How does a protein grip a surface where small hydrophobic patches lie among acidic and polar side chains? It must cover the hydrocarbon while giving each polar group either a partner or continued access to water. This site, made of helices and neighbouring loops on a leucine-rich repeat protein from Blastopirellula, poses that problem to a nanobody.

The target sequence is: MPDADPTELIDTLRQLGAKLRLRKSGRLHTVDFSPCGAAITEEHLALLDAAQKLEELDLSGTSVTDVGVERLVAYKGLKLLTLTGSQVSADGVKLLRKRMIGCRIVFLETR

The starting nanobody is: EVQLVESGGGVVQPGGSLRLSCAASGFTLDTLADYWYRQAAGIERELIAAIESSGRTGYVDSVKGRFTISRDNSENTMYLQMNSLRAEDTGLYYCARLEISRSGNRRRIIASISWGQGTLVTVSS

Predicted structure:
Amino acid sequence: MPDADPTELIDTLRQLGAKLRLRKSGRLHTVDFSPCGAAITEEHLALLDAAQKLEELDLSGTSVTDVGVERLVAYKGLKLLTLTGSQVSADGVKLLRKRMIGCRIVFLETR
Amino acid sequence: EVQLVESGGGVVQPGGSLRLSCAASGFTLDTLADYWYRQAAGIERELIAAIESSGRTGYVDSVKGRFTISRDNSENTMYLQMNSLRAEDTGLYYCARLEISRSGNRRRIIASISWGQGTLVTVSS
């Protein structure tokens, strides 16, 4: 049977203020960092290395930059990645779309 | 386990300034980031500022430009300089430290967050 994601990871993400959705197995389905806003950077993505089956990641309004692109590309199971209001450039988004074919990338320009 | 102790809270008039300190001691894993959170009465604790191990900082919009997080690694202490204080800044301020270790297998990341006890900031006329 597949193992649940580590309890300490899940607890840590909640304590940081992220919204989470778990599968019945105890594996993360969704991590939503948007409530944490600009305090979240690409260094926080290292926490997600322990997530086995992460499907949706919301980085809206965070300080994640193009530096985080290569780590994001490594999450081959992602199906939805939201970057609206982050610090990823339009060129970074184009690269993500090219490399993450099975993943919908949401990047809505703000005025 | 790391132990965090906040100090520097108090009562201040609107427009005033305070500097909070957070001293860290004890055994630590690799620190990823330090944070300040605040909690007003009846509201969930909110993250307001972060400083990463690299020195990069981040702030939520409500404090950006008024609050500055900093760290003195030689004294294992972080600070929050709060300027232009407003009544809505009233609350209990907590420091927190996120630690992470890659213990062998990447799927066995040990992550934990430690909290201080909180220091009260009251902004009143």

All structures here are predicted, and every verdict on binding is computed from them rather than measured. Numbering runs sequentially along each chain instead of following an antibody scheme, and all mutations are in the binder.

In the starting model, CDR3 lies against target Thr12, Gln15, Leu47, Asp49 and Gln52. CDR1 meets target Leu16, Glu43, His44 and Leu47, while CDR2 faces target Ala39, Thr41, Glu42, Glu43 and Ser63. The framework contributes through binder Tyr37, Leu47 and Trp115.

Round 1. Against the starting design, p.Arg106Val + p.Arg107His + p.Ile113Ser likely loses on predicted binding. In CDR3, Arg106 forms a salt bridge with target Asp49, Arg107 rests against target Gln52, and Ile113 against target Gln15. Valine cannot pair with a carboxylate, and serine offers less packing surface than isoleucine. The variant cannot be placed reliably on the target, so these remain possible causes.

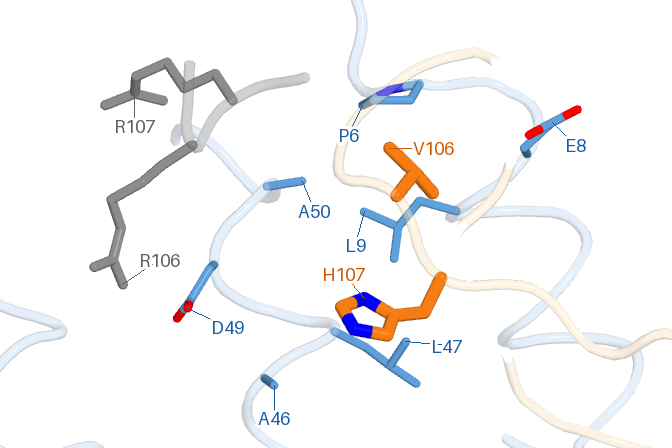
Binder p.Arg107His and p.Arg106Val are laid onto the earlier pose near target Leu47 and Asp49, with old side chains gray, new ones orange and target residues blue. Throughout, dashed lines are the polar contacts of just the one model drawn; the discussion ignores those that don't recur across predictions.

Round 2. If you make p.Leu32Pro + p.Ile113Tyr in this binder, predicted binding goes down sharply. Leu32 in CDR1 lies against target Glu43 and Leu47. Proline removes a backbone NH and may distort that loop, while tyrosine may be too bulky for the place of Ile113 beside target Gln15. No dependable model of the complex emerges to test either idea.

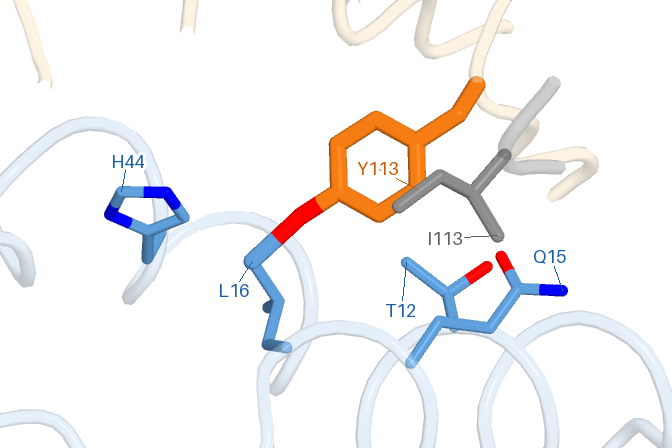
Binder p.Ile113Tyr is shown with target Thr12, Gln15, Leu16 and His44.

Round 3. The call for p.Glu52Ile + p.Tyr59Thr + p.Ser112Thr is that predicted binding is far down. Glu52 in CDR2 hydrogen-bonds to target Thr41 but sits close to the like charge of target Glu43. Isoleucine removes both the bond and the repulsion. Binder Tyr59 only grazes target Ala38 and Ala39, as Ser112 does target Thr12. All three replacements branch at the beta carbon, which may crowd the backbone, but the new pose is uncertain and the blame cannot be divided.

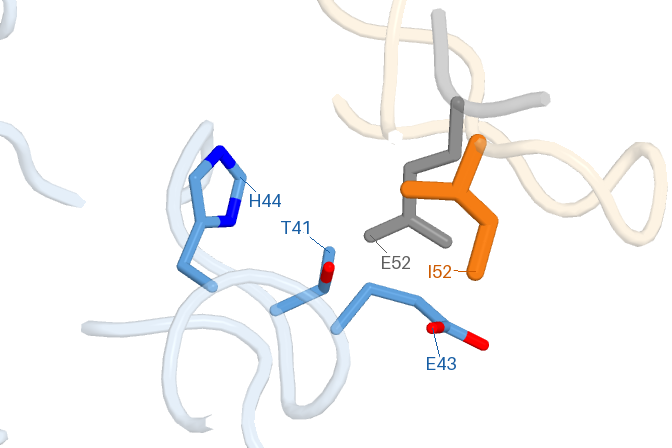
Binder p.Glu52Ile is shown with target Thr41, Glu43 and His44.

Round 4. Against the best design so far, still the starting one, p.Arg106Lys + p.Ile109Trp is predicted to lose heavily. Both original CDR3 residues meet target Asp49, the arginine by charge and the isoleucine by packing. Lysine keeps the charge but changes its reach and geometry, and tryptophan needs much more room. Either could disturb the loop, although the variant yields no trustworthy contacts to inspect.

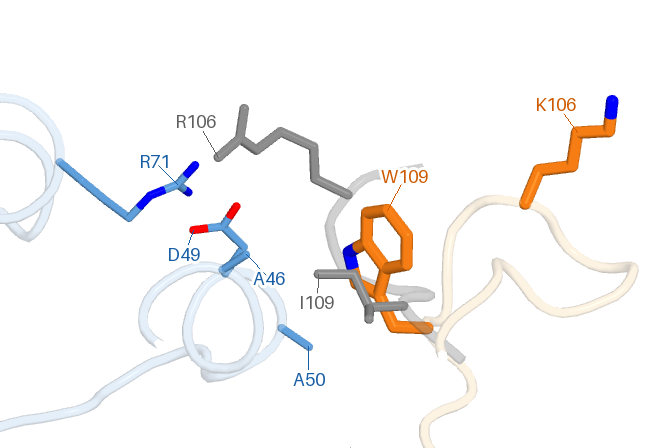
Binder p.Ile109Trp and p.Arg106Lys are shown with target Ala46, Asp49, Ala50 and Arg71.

Round 5. If you make p.Gly58Val + p.Ile100Leu, binding is expected to go down. Gly58 in CDR2 brushes target Ala38 and Ala39, and Ile100 in CDR3 brushes target Leu47. Such faint contacts do not explain the loss, and the variant has no well-defined placement. One possibility is that position 58 needs the small size or backbone freedom of glycine.

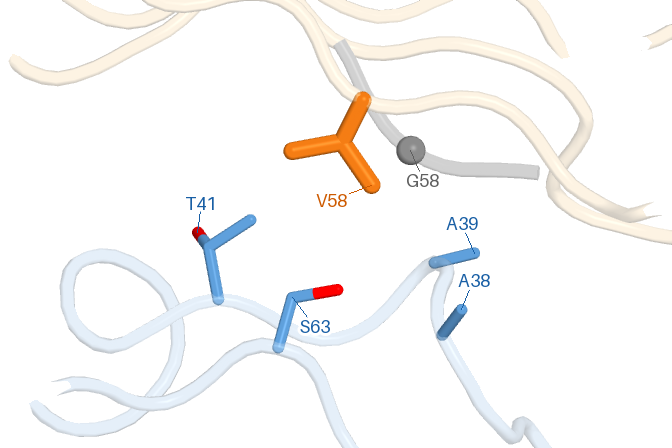
Binder p.Gly58Val is shown with target Ala38, Ala39, Thr41 and Ser63.

Round 6. For p.Ile100Leu + p.Ile113Thr, the prediction is much weaker binding. The leucine mutation recurs at the edge of target Leu47, now with a different partner. Threonine keeps the branching of Ile113 but presents a smaller, more polar surface to target Gln15. Lost packing is a reasonable inference, though the modelled complex is too uncertain to confirm it.

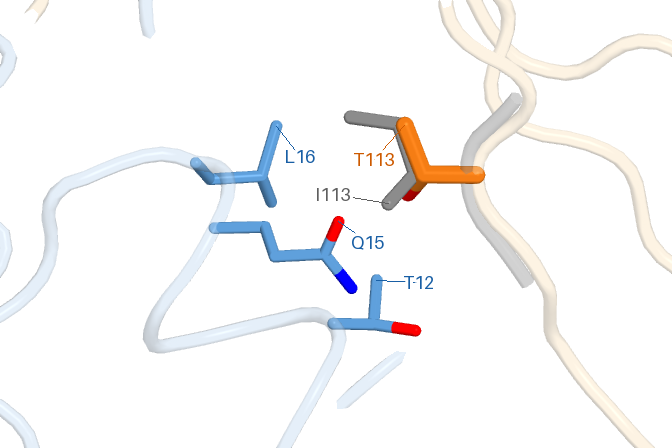
Binder p.Ile113Thr is laid onto the earlier pose beside target Thr12, Gln15 and Leu16.

Round 7. Against the best design so far, p.Arg102Glu + p.Arg107Ile + p.Ala111Tyr likely loses by a wide margin in computed binding. Ala111 in CDR3 sits against target Thr12 and hydrogen-bonds to it through the backbone, so a tyrosine ring may not fit. Binder Arg102 skirts target Ala46 and Asp49, where glutamate could be repelled, and the arginine that meets target Gln52 is also replaced. With no reliable pose, these effects cannot be separated.

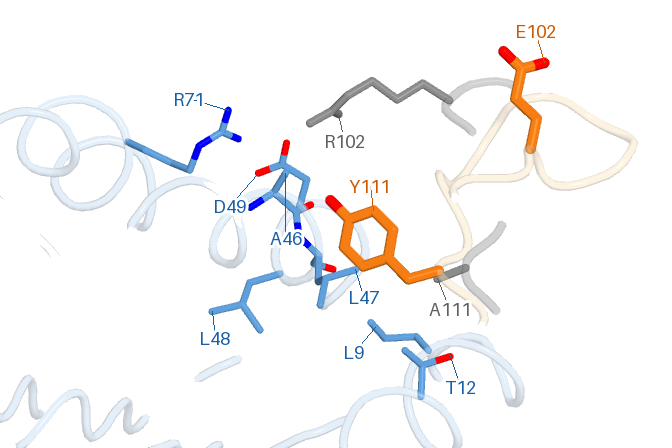
Binder p.Ala111Tyr and p.Arg102Glu are laid onto the earlier pose near target Leu9, Thr12, Ala46 and Asp49.

Round 8. If you make p.Tyr35Gln + p.Gly58Tyr + p.Arg106Asn, predicted binding falls steeply. Tyr35 in CDR1 covers target Leu16 and His44 and hydrogen-bonds to the histidine. Glutamine can form hydrogen bonds but has no aromatic face. The variant also adds a large ring near target Ala38 and Ala39 and gives up the charge paired with target Asp49. Any of these might explain why it finds no convincing fit.

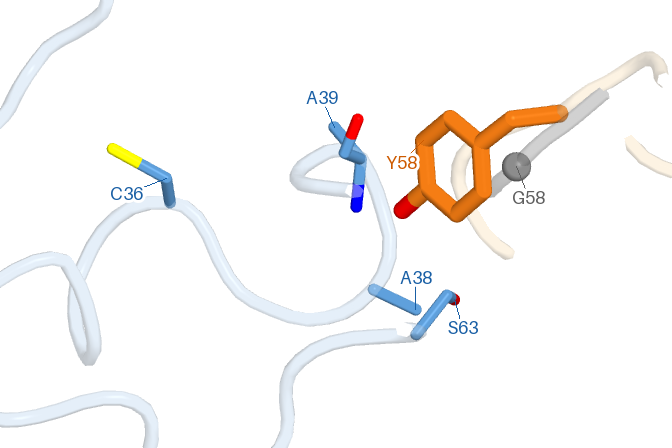
Binder p.Gly58Tyr is shown with target Cys36, Ala38, Ala39 and Ser63.

Round 9. The call for p.Ser54Thr + p.Ile113Val is that predicted binding is down. Ser54 in CDR2 hydrogen-bonds to target Glu43, and threonine keeps the hydroxyl while adding a methyl group. Valine takes one carbon from the side chain lying on target Gln15. Even this conservative pair leaves the placement in doubt, suggesting that exact shape matters at one or both positions.

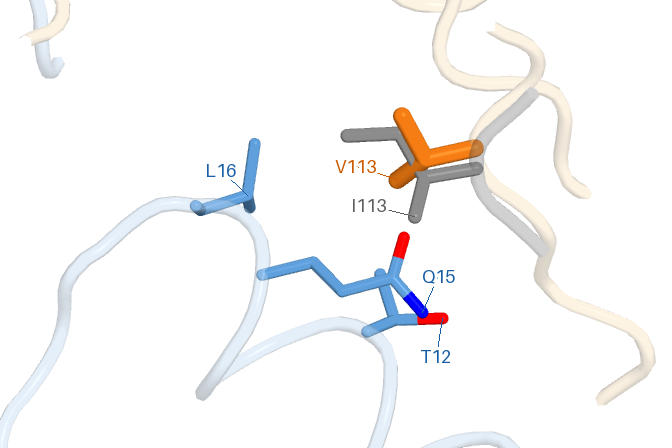
Binder p.Ile113Val is shown with target Thr12, Gln15 and Leu16.

Round 10. Against the best design so far, p.Glu52Ala + p.Ala111Pro likely wins on predicted binding. Binder Ala52 gives up the hydrogen bond to target Thr41 but still touches target Glu43, now without a competing negative charge. Binder Pro111 loses the backbone hydrogen bond to target Thr12, yet its ring keeps that packing and extends it to target Glu8, Leu9 and Leu47.

Relief of repulsion, broader packing or both appear to outweigh two hydrogen bonds. The gain also survives the loss of packing between binder Leu32, Arg107 and Trp115 and target Glu43, Gln52 and Gln15, respectively. Both mutations are carried forward.

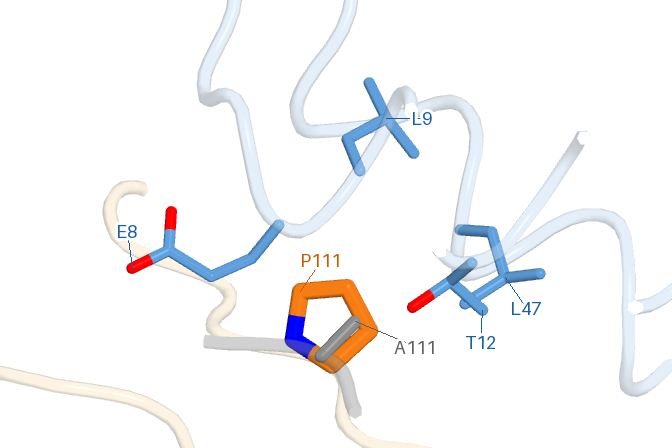
Binder p.Ala111Pro is shown with target Glu8, Leu9, Thr12 and Leu47.

Round 11. If you make p.Ile100Ala + p.Arg102Lys in this updated binder, modelled binding goes down. Binder Ile100 and Arg102 make only glancing contact with target Leu47 and Ala46, respectively, and neither replacement touches the target consistently. The contacts explain little here. The original side chains may instead help to shape CDR3.

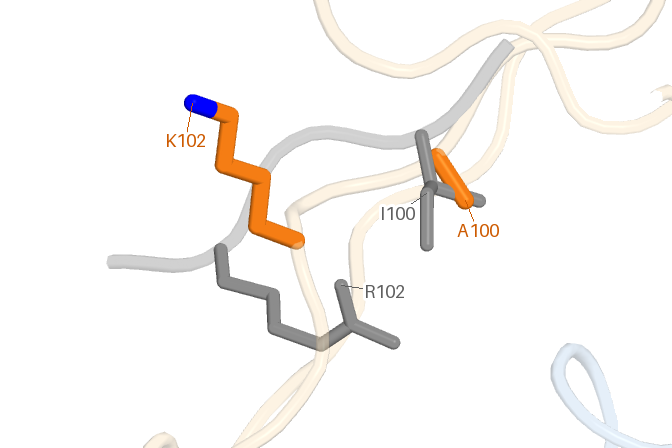
Binder p.Arg102Lys and p.Ile100Ala are shown with the old binder laid onto the new pose and no target residue close enough to draw.

Round 12. For p.Ala52Glu + p.Arg56Thr + p.Pro111Asn, the call is a large drop in predicted binding. Glutamate restores the negative charge that previously lay near target Glu43. Threonine lacks the charge and reach with which Arg56 in CDR2 pairs with target Glu42 and hydrogen-bonds to the backbone of target Ser63. Asparagine puts a polar amide in place of the ring beside target Leu9 and Leu47. Each is a plausible cost, but the new contacts are unresolved.

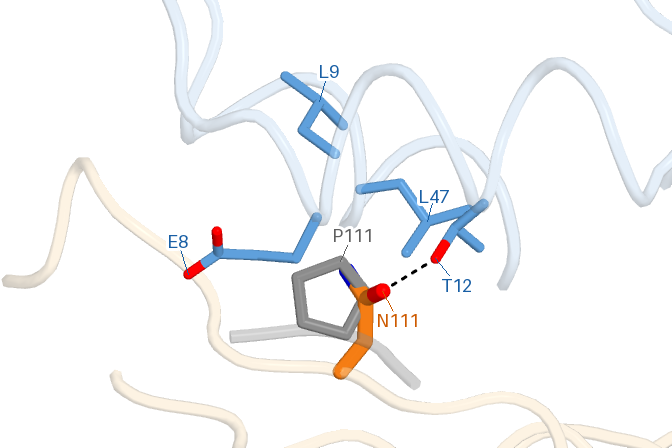
Binder p.Pro111Asn is shown with target Glu8, Leu9, Thr12 and Leu47.

Round 13. Against the best design so far, p.Leu32Arg + p.Tyr35Ser + p.Leu98Thr is expected to lose badly. Binder Leu32 and Leu98, from CDR1 and CDR3, both cover target Leu47, while Tyr35 covers target Leu16 and bonds to target His44. Charged or small polar replacements probably leave these leucines poorly covered, and the variant settles into no credible pose.

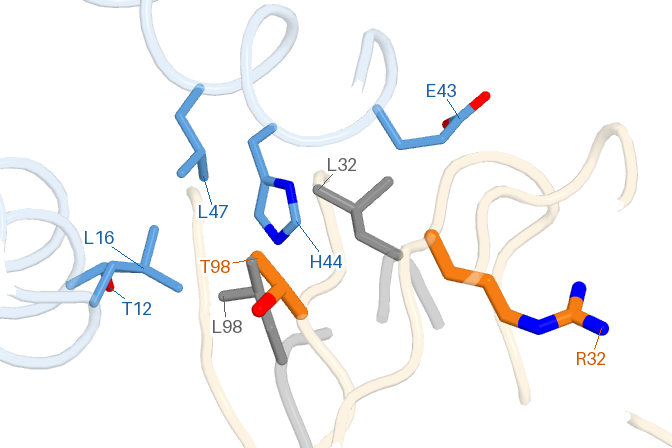
Binder p.Leu98Thr and p.Leu32Arg are shown with target Leu16, Glu43, His44 and Leu47.

Round 14. If you make p.Ser54Tyr + p.Ile100Tyr, predicted binding goes down. Binder Tyr54 trades the serine's hydrogen bond to target Glu43 for one to target Glu42, and leans on Glu43 instead. Binder Tyr100 merely grazes target Ala46 and Asp49. Elsewhere, binder Ser53 gains a hydrogen bond to target Glu43, and binder Ile110 reaches target Pro6 and Ala50. However, binder Leu32 leaves target Leu47, and Pro111 leaves target Glu8 and Leu9. The new contacts seem to be worth less than the packing they displace.

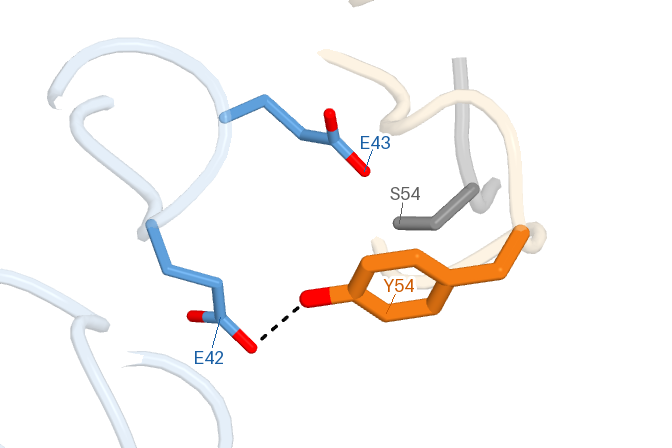
Binder p.Ser54Tyr is shown with target Glu42 and Glu43.

Round 15. The call for p.Thr57Ile + p.Gly58Gln + p.Ser112Glu is that computed binding is far down. Thr57 in CDR2 has no lasting contact, Gly58 skims target Ala38 and Ala39, and Ser112 in CDR3 skims target Thr12. Neither these contacts nor the uncertain new pose accounts for the drop. All three variants that replace Gly58 fare worse, which points toward keeping it, although each carries other mutations.

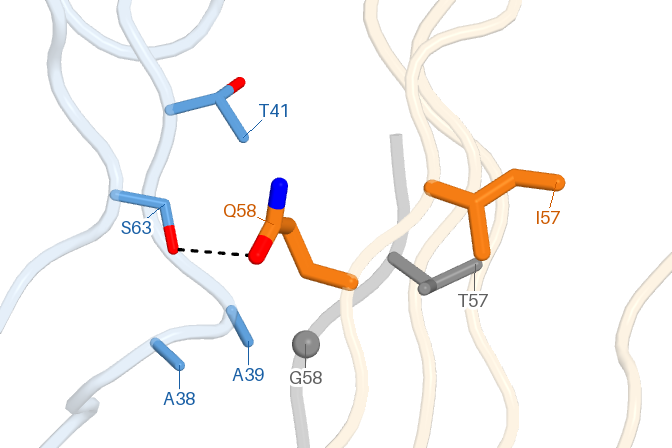
Binder p.Gly58Gln and p.Thr57Ile are shown with target Ala38, Ala39, Thr41 and Ser63.

Round 16. Against the best design so far, p.Ser54Gly + p.Leu98Trp likely loses heavily on predicted binding. Glycine removes the hydroxyl that bonds to target Glu43, and tryptophan puts a rigid double ring where leucine meets target Leu47. Crowding is a plausible cause, though no reliable complex is available to show it.

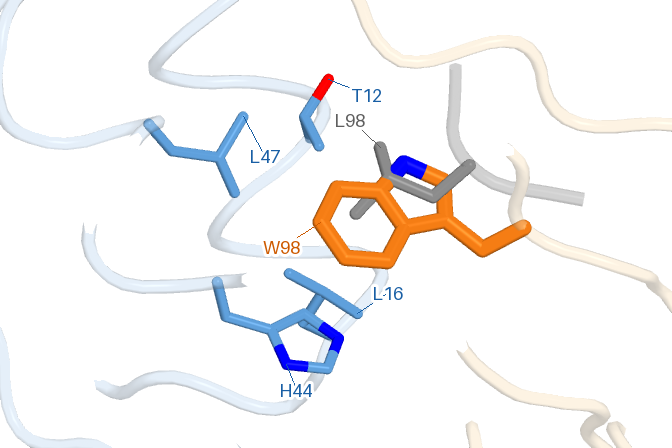
Binder p.Leu98Trp is shown with target Thr12, Leu16, His44 and Leu47.

Round 17. If you make p.Ser54Gly + p.Leu98Phe, binding is predicted to go down. Binder Gly54 has no persistent contact, and Phe98 meets target Thr12, Leu16 and His44 in place of Leu47. The pose shifts: binder Leu32 moves from target Leu47 to Glu43 and His44, and binder Tyr35 gains target Ala39 but loses its hydrogen bond to target His44. The binder's own Leu47 leaves target Ala39.

This variant differs from the previous one only at position 98, so phenylalanine is better tolerated there than tryptophan, presumably because it is smaller. Neither round separates the ring's effect from the loss of Ser54.

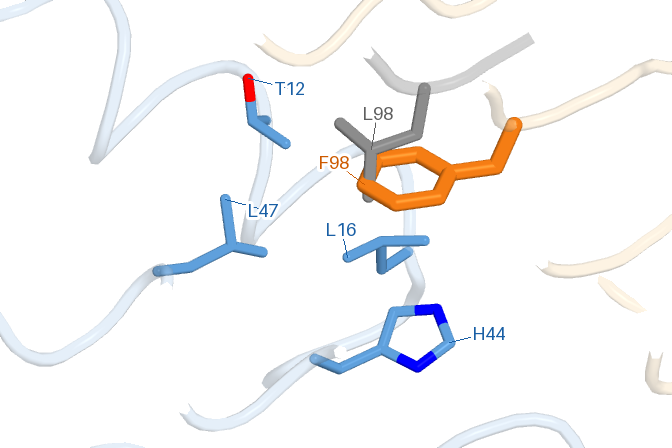
Binder p.Leu98Phe is shown with target Thr12, Leu16, His44 and Leu47.

Round 18. For p.Leu29Phe + p.Ala52Phe + p.Arg106Pro, the call is that predicted binding is far up. Where binder Ala52 touches only target Glu43, Phe52 spreads across target Ala39, Thr41 and His44. Binder Tyr35 gains packing and a hydrogen bond to the backbone at target Ala39, and Leu32 exchanges target Leu47 for His44. Binder Ala50 loses its contact with target Ala39, and Ser54 its bond to target Glu43.

A flat, uncharged ring plausibly suits this patch of methyl groups and histidine. Neither position 29 in CDR1 nor position 106 in CDR3 holds a steady contact just before or after the change, so Phe52 is the likeliest contributor, although the others may act through loop shape. All three mutations are kept.

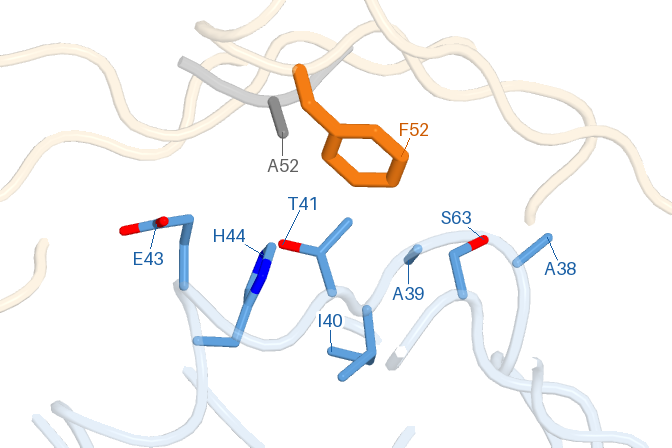
Binder p.Ala52Phe is shown with target Ala39, Thr41, Glu43 and His44.

The best design overall is that of round 18, which carries p.Leu29Phe + p.Glu52Phe + p.Arg106Pro + p.Ala111Pro relative to the start. It is predicted to bind far better than the starting nanobody, and its interface is modelled with confidence.

Its sequence is: EVQLVESGGGVVQPGGSLRLSCAASGFTFDTLADYWYRQAAGIERELIAAIFSSGRTGYVDSVKGRFTISRDNSENTMYLQMNSLRAEDTGLYYCARLEISRSGNPRRIIPSISWGQGTLVTVSS

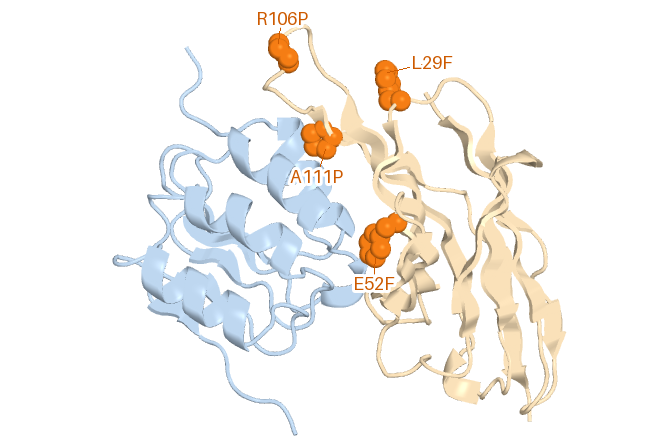
The whole final complex is shown with the target pale blue, the binder pale orange and the side chains that differ from the start as orange spheres.

For this target, the predictions favor a closely fitted, largely nonpolar surface with a few well-placed polar partners. Binder Phe52 and Tyr35 supply aromatic faces around target Ala39 and His44, the tyrosine hydrogen-bonding to both, and binder Leu32 and Leu47 pack alongside. In CDR3, compact Pro111 meets target Glu8, Thr12 and Leu47, Ile113 covers target Gln15 and Leu16, and Ile109 and Ile110 touch target Ala46 and Glu8, respectively. Framework Tyr37 and Trp115 combine packing with hydrogen bonds at target Leu16 and Gln15, while binder Arg56 provides a long, positive side chain for target Glu42 and the Ser63 backbone.

The predictions appear to disfavor an acid at binder position 52, bulky rings at 98, replacement of Gly58 or Ile113, and polar substitutes at 32, 35 or 111. These cautions are inferences from mutations made in combination. Taken together, they favor packing that extends the existing fit without adding like charge, even at the price of a hydrogen bond.